The binder covers a mostly helical face of the acyl carrier protein from Ruminococcus gnavus. A strip of isoleucines runs along it, with an arginine alongside, a cluster of glutamates at one end and a partly hydrophobic loop nearby. The binder is an antibody Fv, and every structure and verdict on binding here comes from computation, not measurement.

Target sequence: MRYRNMEIENEIRKIVCSHVDVVLDPDKIQNNGTFDLLGINSINFIRIIIELEEKYSCEFDIDMLSFDAYPNFGEFVKYVKSIVPEN

Starting design: VH: EVQLLESGGGLVQPGGSLRLSCAASGFTVRKSEMSWVRQAPGKGLEWVSAITGRIGITYYADSVKGRFTISRDNSKNTLYLQMNSLRAEDTAVYYCARLLFFTKEPNGLWGRGTLVTVSS VL: QSVLTQPPSVSAAPGQKVTISCSGSSSNIGKDPVSWYQQLPGTAPKLLIYDNSKRPSGIPDRFSGSKSGTSATLGITGLQTGDEADYYCGTADVSRDSFVFGGGTKLTVL

A model of the two together, with the target as the first chain:
Amino acid sequence: MRYRNMEIENEIRKIVCSHVDVVLDPDKIQNNGTFDLLGINSINFIRIIIELEEKYSCEFDIDMLSFDAYPNFGEFVKYVKSIVPEN
Amino acid sequence: EVQLLESGGGLVQPGGSLRLSCAASGFTVRKSEMSWVRQAPGKGLEWVSAITGRIGITYYADSVKGRFTISRDNSKNTLYLQMNSLRAEDTAVYYCARLLFFTKEPNGLWGRGTLVTVSS
Amino acid sequence: QSVLTQPPSVSAAPGQKVTISCSGSSSNIGKDPVSWYQQLPGTAPKLLIYDNSKRPSGIPDRFSGSKSGTSATLGITGLQTGDEADYYCGTADVSRDSFVFGGGTKLTVL
């Protein structure tokens, strides 16, 4: 459980970094960091969601498709973990 | 094989309506981004609309917002474009296509196009 | 007129090389991958280059793409008469929440 949760968080960090224009170190994304500081916009956020849904066979709620729904990166990670199927 | 086939084009008067269809085979439209692109006679390509994602997030060019509606019927594996309040400047060949809007590796698939003529 | 600016036409002799430019802005080419499309006379467009510089299967390596800042370039070497077509660049545009094409470039092979 704890190992799987850290693995999911590490993959979220990699996927986010792969869709922004700036070079980011995934390990340096702060949990209290806001998405505008990460170079996230309305288009690349949807790309991140599509990749996460494909990778984990999960489905984002319609109200959670805007990066404005998340106060910070940590809350995004928490939401994604909550919708990834067990096992 | 993988292919796209548009239909529903024709002659319509200004202010009229028309629905275009795009039947897909060899892949599932539900999982693919899909676009409508148009080309007026003798002119370049103009992107019109796209739909992507599992729930069907839609996007529109400013020139068609409020008049055109993109949709899909996953049970028929078919993409639609409902065009209302048509104008002469909407006259074009309409293509359905997969573009590199939301994915990095589109298969580059385009249909053959269907002609829409808006004229009195 | 077009969000992305291309020269209206270019020409060269068979066997020669041409480049086709595509000029945009920080809200499109500056932030997003560029794709190129070839439209042979009387046909639908087809994908020629994606992700700035990659070729789909079946596209010969004499077609190349690159991107620098807010501009992209399509290169064609070893020109053949069958390359005579219209060429379009395309990319996403964040400020418009849309996909945008260049105005197109007609290539004539003399």

Numbering is sequential along each chain. Binder residues carry VH or VL, and all others belong to the target. At the start, VH F101 and VH F102 lie on the isoleucine strip, VH R54 pairs with E53 and E59, and VL D32 pairs with R47.

The first variant, VH K104T in CDR-H3, comes out behind the starting design in the prediction. The lysine donates a hydrogen bond to the backbone of S18. Threonine, probably too short to span the gap, makes no lasting contact.

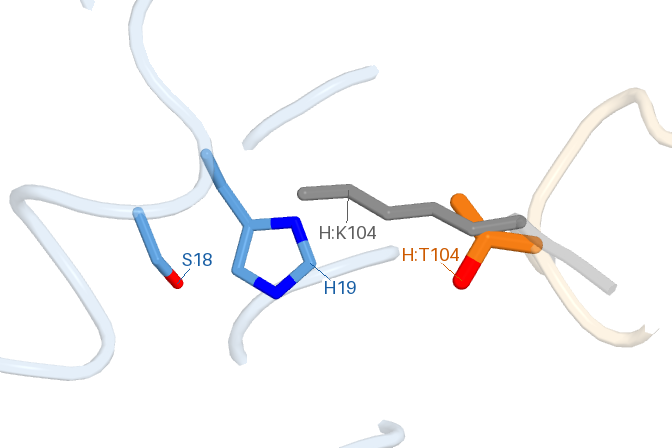
VH K104T beside target S18 and H19, with the old side chain gray, the new one orange and target residues blue. The close-ups each come from a single predicted structure, whose polar contacts are dashed; the text counts only contacts that most of the models share.

VL P33Q, in CDR-L1, is computed to be roughly neutral. Neither proline nor glutamine steadily touches the target here, and the starting design stays in place.

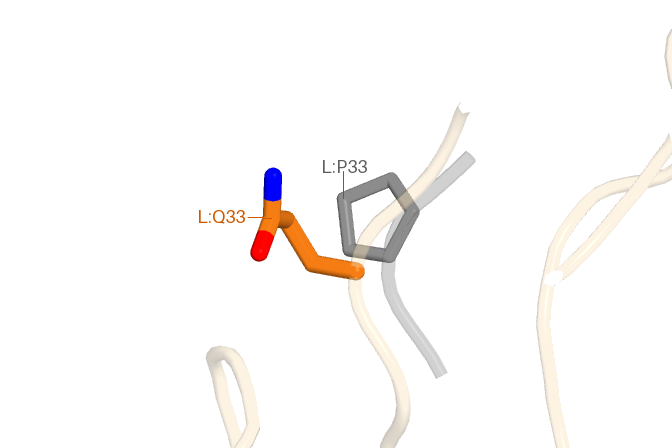
VL P33Q, with no target residue close enough to draw.

Together, VH G53P in CDR-H2 and VL K31T in CDR-L1 come out ahead in the prediction. Proline rests against I50, where glycine had no stable contact, while threonine gives up the lysine's faint touch on D21 and N41. Nearby, VH R54 loses both salt bridges but leans on E53, VH R30 pairs with E59, and VH I55 meets F60. Proline may help by covering hydrophobic surface and stiffening the loop, though the two effects cannot be separated. Both substitutions carry forward.

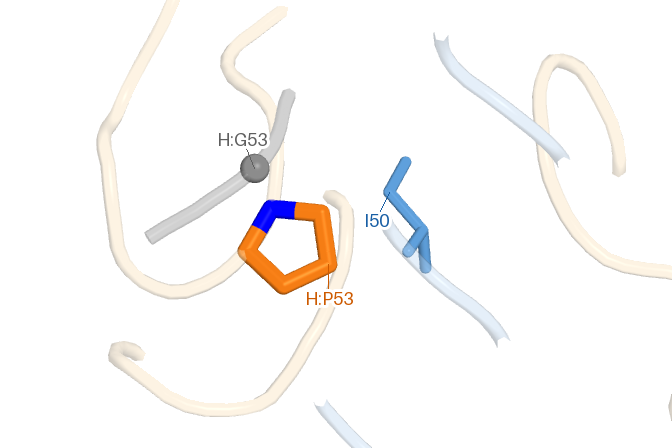
VH G53P next to target I50.

Against the new best design so far, VH R54K in CDR-H2 is computed to be unfavorable. Arginine lies along E53 and E59, whereas lysine only hydrogen-bonds to the E53 backbone. VH I55 also leaves F60, and VH F102 leaves R47. Positive charge alone seems insufficient here.

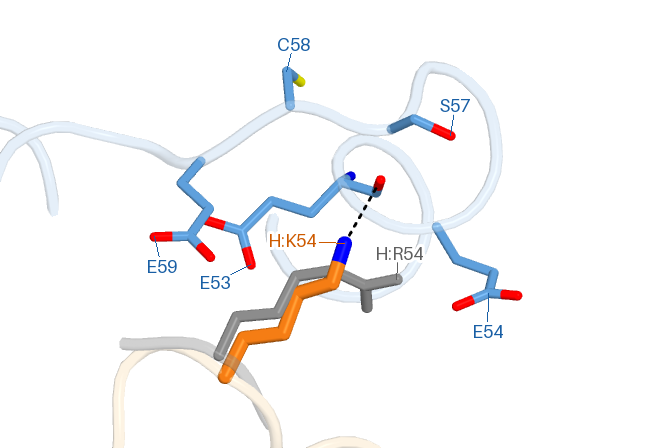
VH R54K among target E53, E54, C58 and E59.

With VH G108E in CDR-H3, the design comes out ahead in the prediction, and the substitution is kept. Neither residue holds a contact with the target, so any effect is presumably indirect. VH R54 regains its salt bridge with E53 and adds a hydrogen bond to the I50 backbone, while VH I55 loses F60.

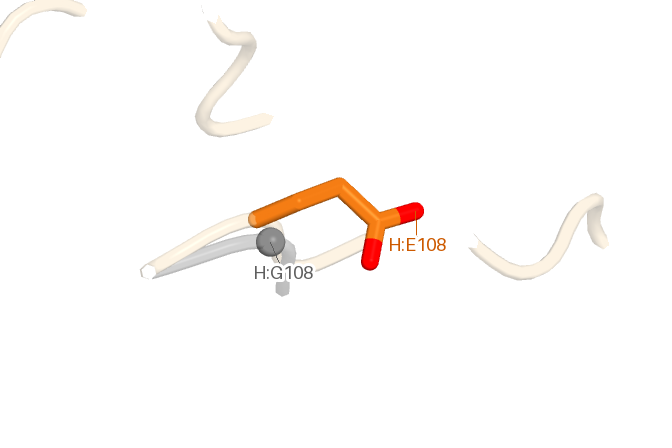
VH G108E, with no target residue within drawing range.

Pairing VH T52S with VH R54G is computed to be strongly unfavorable. Threonine had been resting on I50, and arginine had engaged E53, E59 and the I50 backbone. The variant cannot be placed reliably on the target, plausibly because trimming both side chains removes much of CDR-H2's grip.

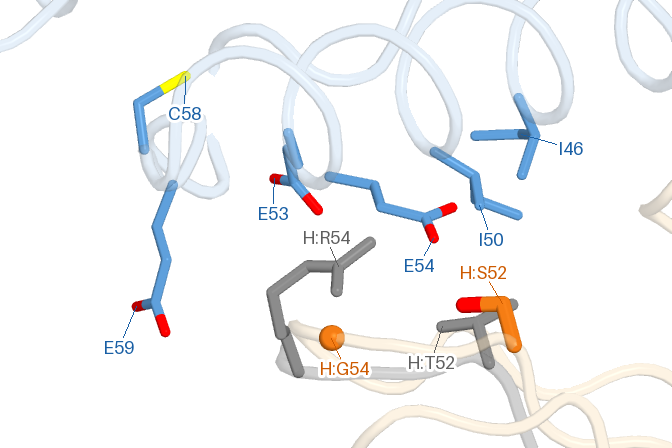
VH T52S and VH R54G near target I46, I50, E53 and E59.

VH T52N on its own comes out far behind in the prediction. Where threonine sits snugly against I50, asparagine only grazes I46 and I50. A polar amide is probably a poor replacement for threonine's methyl-bearing branch on such an oily surface.

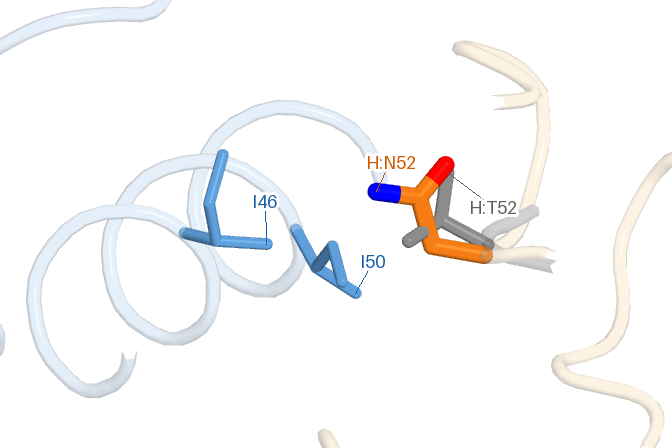
VH T52N facing target I46 and I50.

VH R54K returns, now alongside VH E108, and is again computed to be unfavorable. Lysine still lies against E53 and E59 and hydrogen-bonds to the backbones of E53 and C58, but the E53 salt bridge and the I50 backbone bond are gone. Arginine's broad guanidinium group may bridge partners that a single amine cannot.

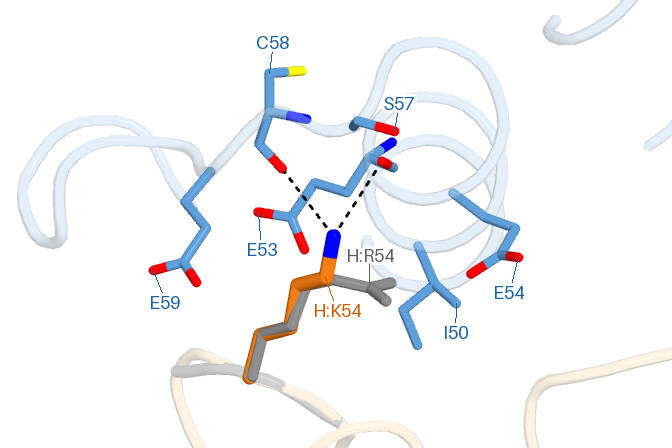
VH R54K with target I50, E53, C58 and E59.

The combination of VH I57L in CDR-H2 and VL G30R in CDR-L1 is computed to be favorable and becomes the best design so far. Leucine keeps isoleucine's contact with L65 and also reaches I46, perhaps because it branches farther from the backbone. The new arginine only brushes D21, as glycine did. The visible gain is at the leucine, but either substitution could be responsible.

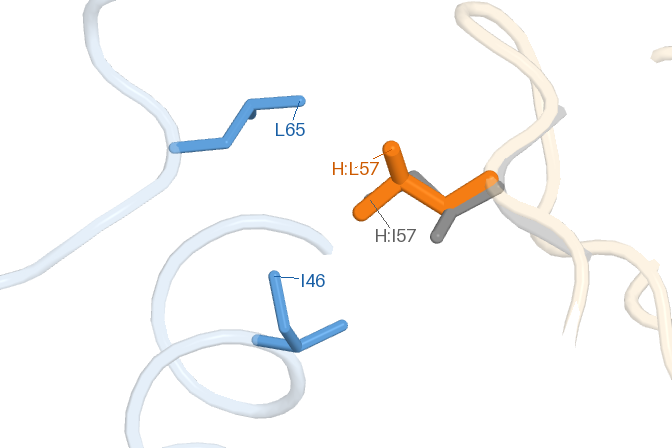
VH I57L with target I46 and L65.

A variant carrying VH P53I and VH F101L comes out far behind in the prediction. Isoleucine still covers I50, and leucine keeps the backbone hydrogen bond to R47, but the aromatic ring's contact with I43 disappears. VH F102 picks up I43, while VH R54 gains a salt bridge with E59 and loses its I50 bond and close fit against E53. Either the missing ring or a disturbed CDR-H2 could be the cause.

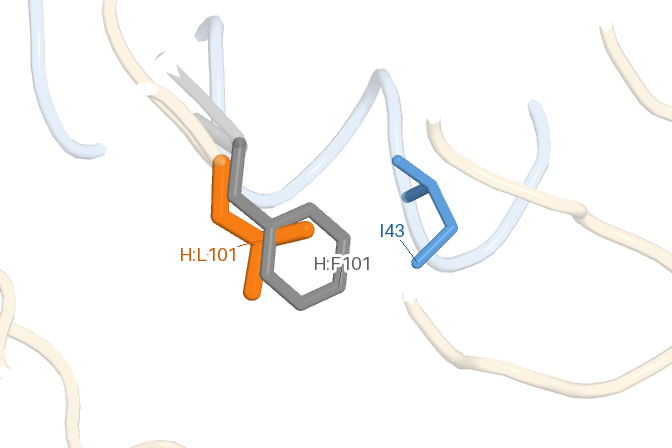
VH F101L beside target I43.

VH L57I with VL D97Y in CDR-L3 is computed to be unfavorable. Going back to isoleucine gives up I46, and tyrosine merely skims S42 and I43, where aspartate accepted a hydrogen bond from S42. VH R54 also loses its bond to the I50 backbone. Both sites give something up, so the cost may be shared.

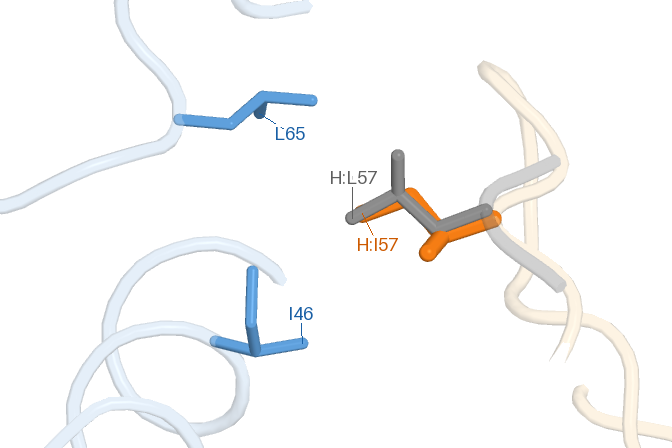
VH L57I near target I46 and L65.

In the prediction, VH R54W plus VH I55V comes out far behind. In the best design so far, the arginine forms salt bridges with E53 and E54 and bonds to the I50 backbone; uncharged tryptophan makes only glancing contact with the glutamates. Valine, a carbon smaller than isoleucine, holds L65 but loses I62.

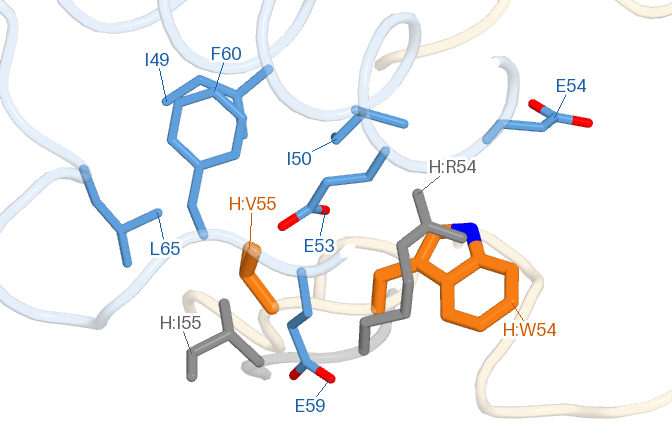
VH R54W and VH I55V amid target E53, E54, E59 and L65.

Combining VH L57M with VL D32T in CDR-L1 is computed to be highly unfavorable. Leucine had spanned I46 and L65, and aspartate had paired with R47. No dependable arrangement of the complex emerges, so the new contacts are unknown. Removing the countercharge for R47 is a reasonable suspect, although the more flexible methionine may contribute.

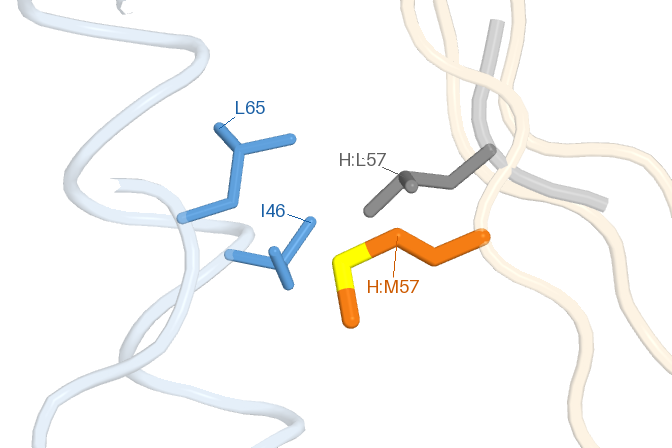
VH L57M alongside target I46 and L65.

VH T52H together with VH F101Y comes out far behind in the prediction. The original residues cover I50 and I43, respectively, and the variant's position is too uncertain to read contacts from. Both replacements bring extra bulk and polar atoms to the isoleucine strip, which may have little room for either.

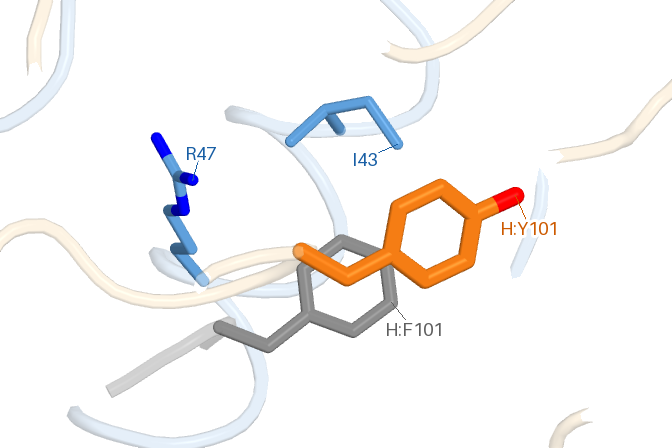
VH F101Y with target I43 and R47.

The single substitution VH R54F is computed to be strongly unfavorable. Phenylalanine can lean on E53, but it cannot reproduce the salt bridges or the hydrogen bond to the I50 backbone, and it loses E59. This acidic corner appears to need arginine's charge and hydrogen bond donors more than bulk.

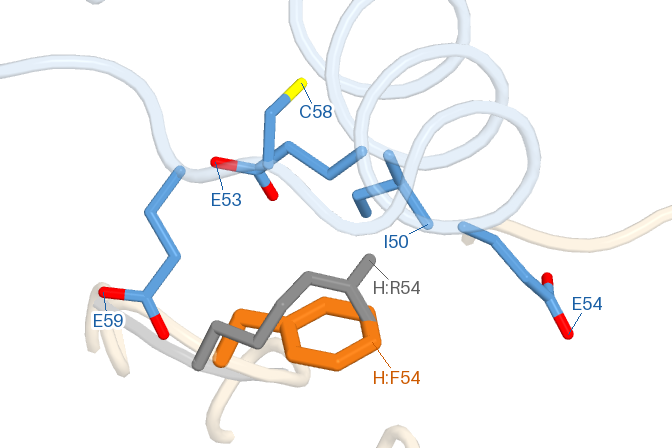
VH R54F facing target I50, E53, E54 and E59.

With VH I55L and VH Y59R, both in CDR-H2, the design comes out far behind in the prediction. Isoleucine had nestled against I62 and L65, while tyrosine lightly touched I46. The variant finds no convincing placement. Altered branching against the target's loop, or a charge near its hydrophobic strip, might be responsible.

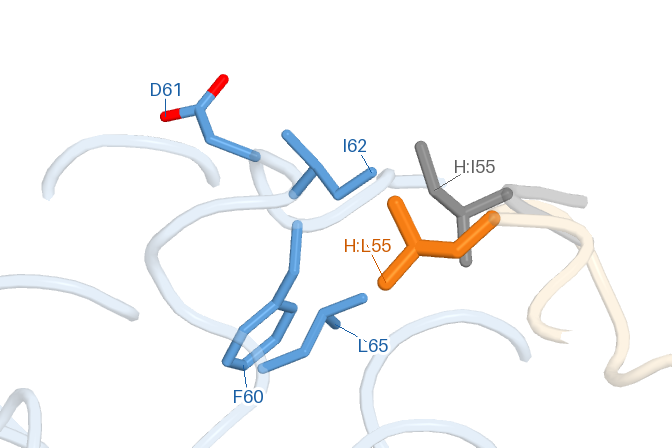
VH I55L, overlaid on the earlier design's pose, near target F60, I62 and L65.

VH R30V in CDR-H1, paired with VH Y59W, is computed to be very unfavorable. Valine forfeits the salt bridge with E59, while tryptophan settles against S42 and I43 in place of tyrosine's light touch on I46. The lost charge pair may outweigh the added contact, or the larger ring may itself fit poorly.

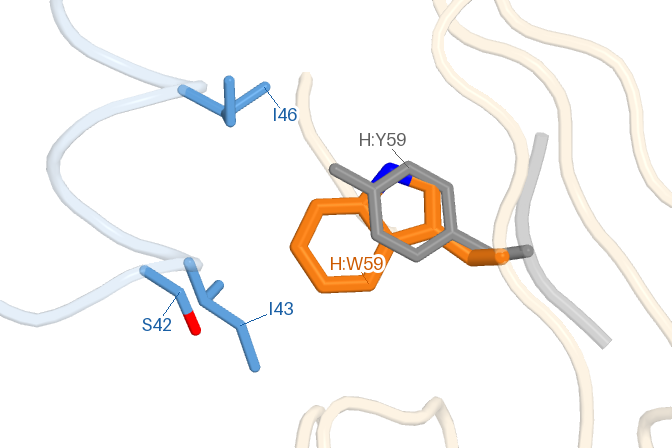
VH Y59W beside target S42, I43 and I46.

The variant with VH R54H and VL D97W comes out far behind in the prediction. Histidine stays against E53 and E59 without arginine's salt bridges or backbone bond, and tryptophan touches S42 without aspartate's hydrogen bond. VH K104 gains contact with H19, while VH L57 loses I46. At both substituted sites, plain contact replaces a polar interaction, which is probably a poor trade.

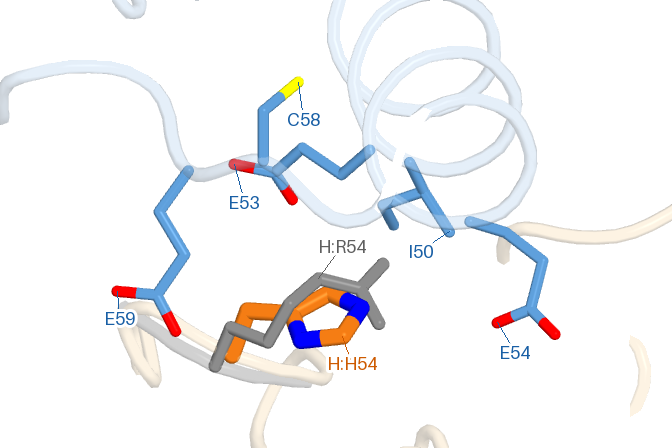
VH R54H among target I50, E53, E54 and E59.

The best design overall carries VH G53P, VH I57L, VH G108E, VL G30R and VL K31T. It comes out far ahead of the starting design in the prediction, with a confidently modelled interface.

Final design: VH: EVQLLESGGGLVQPGGSLRLSCAASGFTVRKSEMSWVRQAPGKGLEWVSAITPRIGLTYYADSVKGRFTISRDNSKNTLYLQMNSLRAEDTAVYYCARLLFFTKEPNELWGRGTLVTVSS VL: QSVLTQPPSVSAAPGQKVTISCSGSSSNIRTDPVSWYQQLPGTAPKLLIYDNSKRPSGIPDRFSGSKSGTSATLGITGLQTGDEADYYCGTADVSRDSFVFGGGTKLTVL

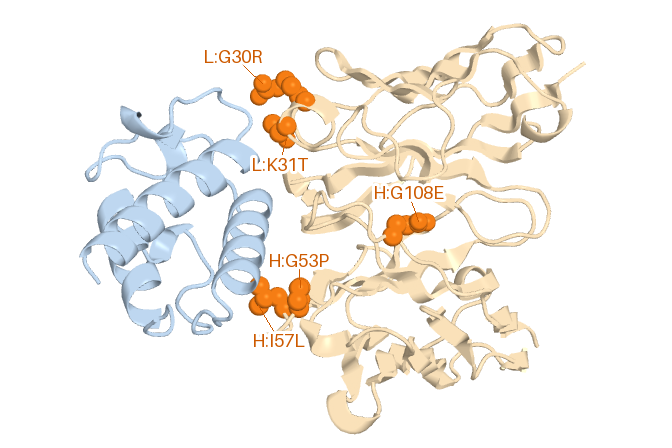
The final complex, with the target pale blue, the binder pale orange and side chains that differ from the start as orange spheres.

For this target, the predictions favor close hydrophobic cover over the isoleucine strip and its neighboring loop. Compact VH T52 and VH P53 sit on I50, aliphatic VH I55 and VH L57 together cover I46, I62 and L65, and the rings of VH F101 and VH F102 lie along the strip, with small VL A92 and VL V94 at I43.

Around that core, they favor matched polar partners. The clearest case is arginine at VH position 54, facing the glutamates, followed by the long VH K104 reaching the S18 backbone. VH R30 with E59, VL D32 with R47 and VL D97 with S42 also look worth keeping, though each was replaced only alongside another substitution. Glutamate is preferred to glycine at VH position 108 despite having no steady target contact.

The predictions argue against lysine or an aromatic ring at VH position 54, asparagine at VH position 52 and, more tentatively, any trade of a salt bridge or hydrogen bond for extra bulk.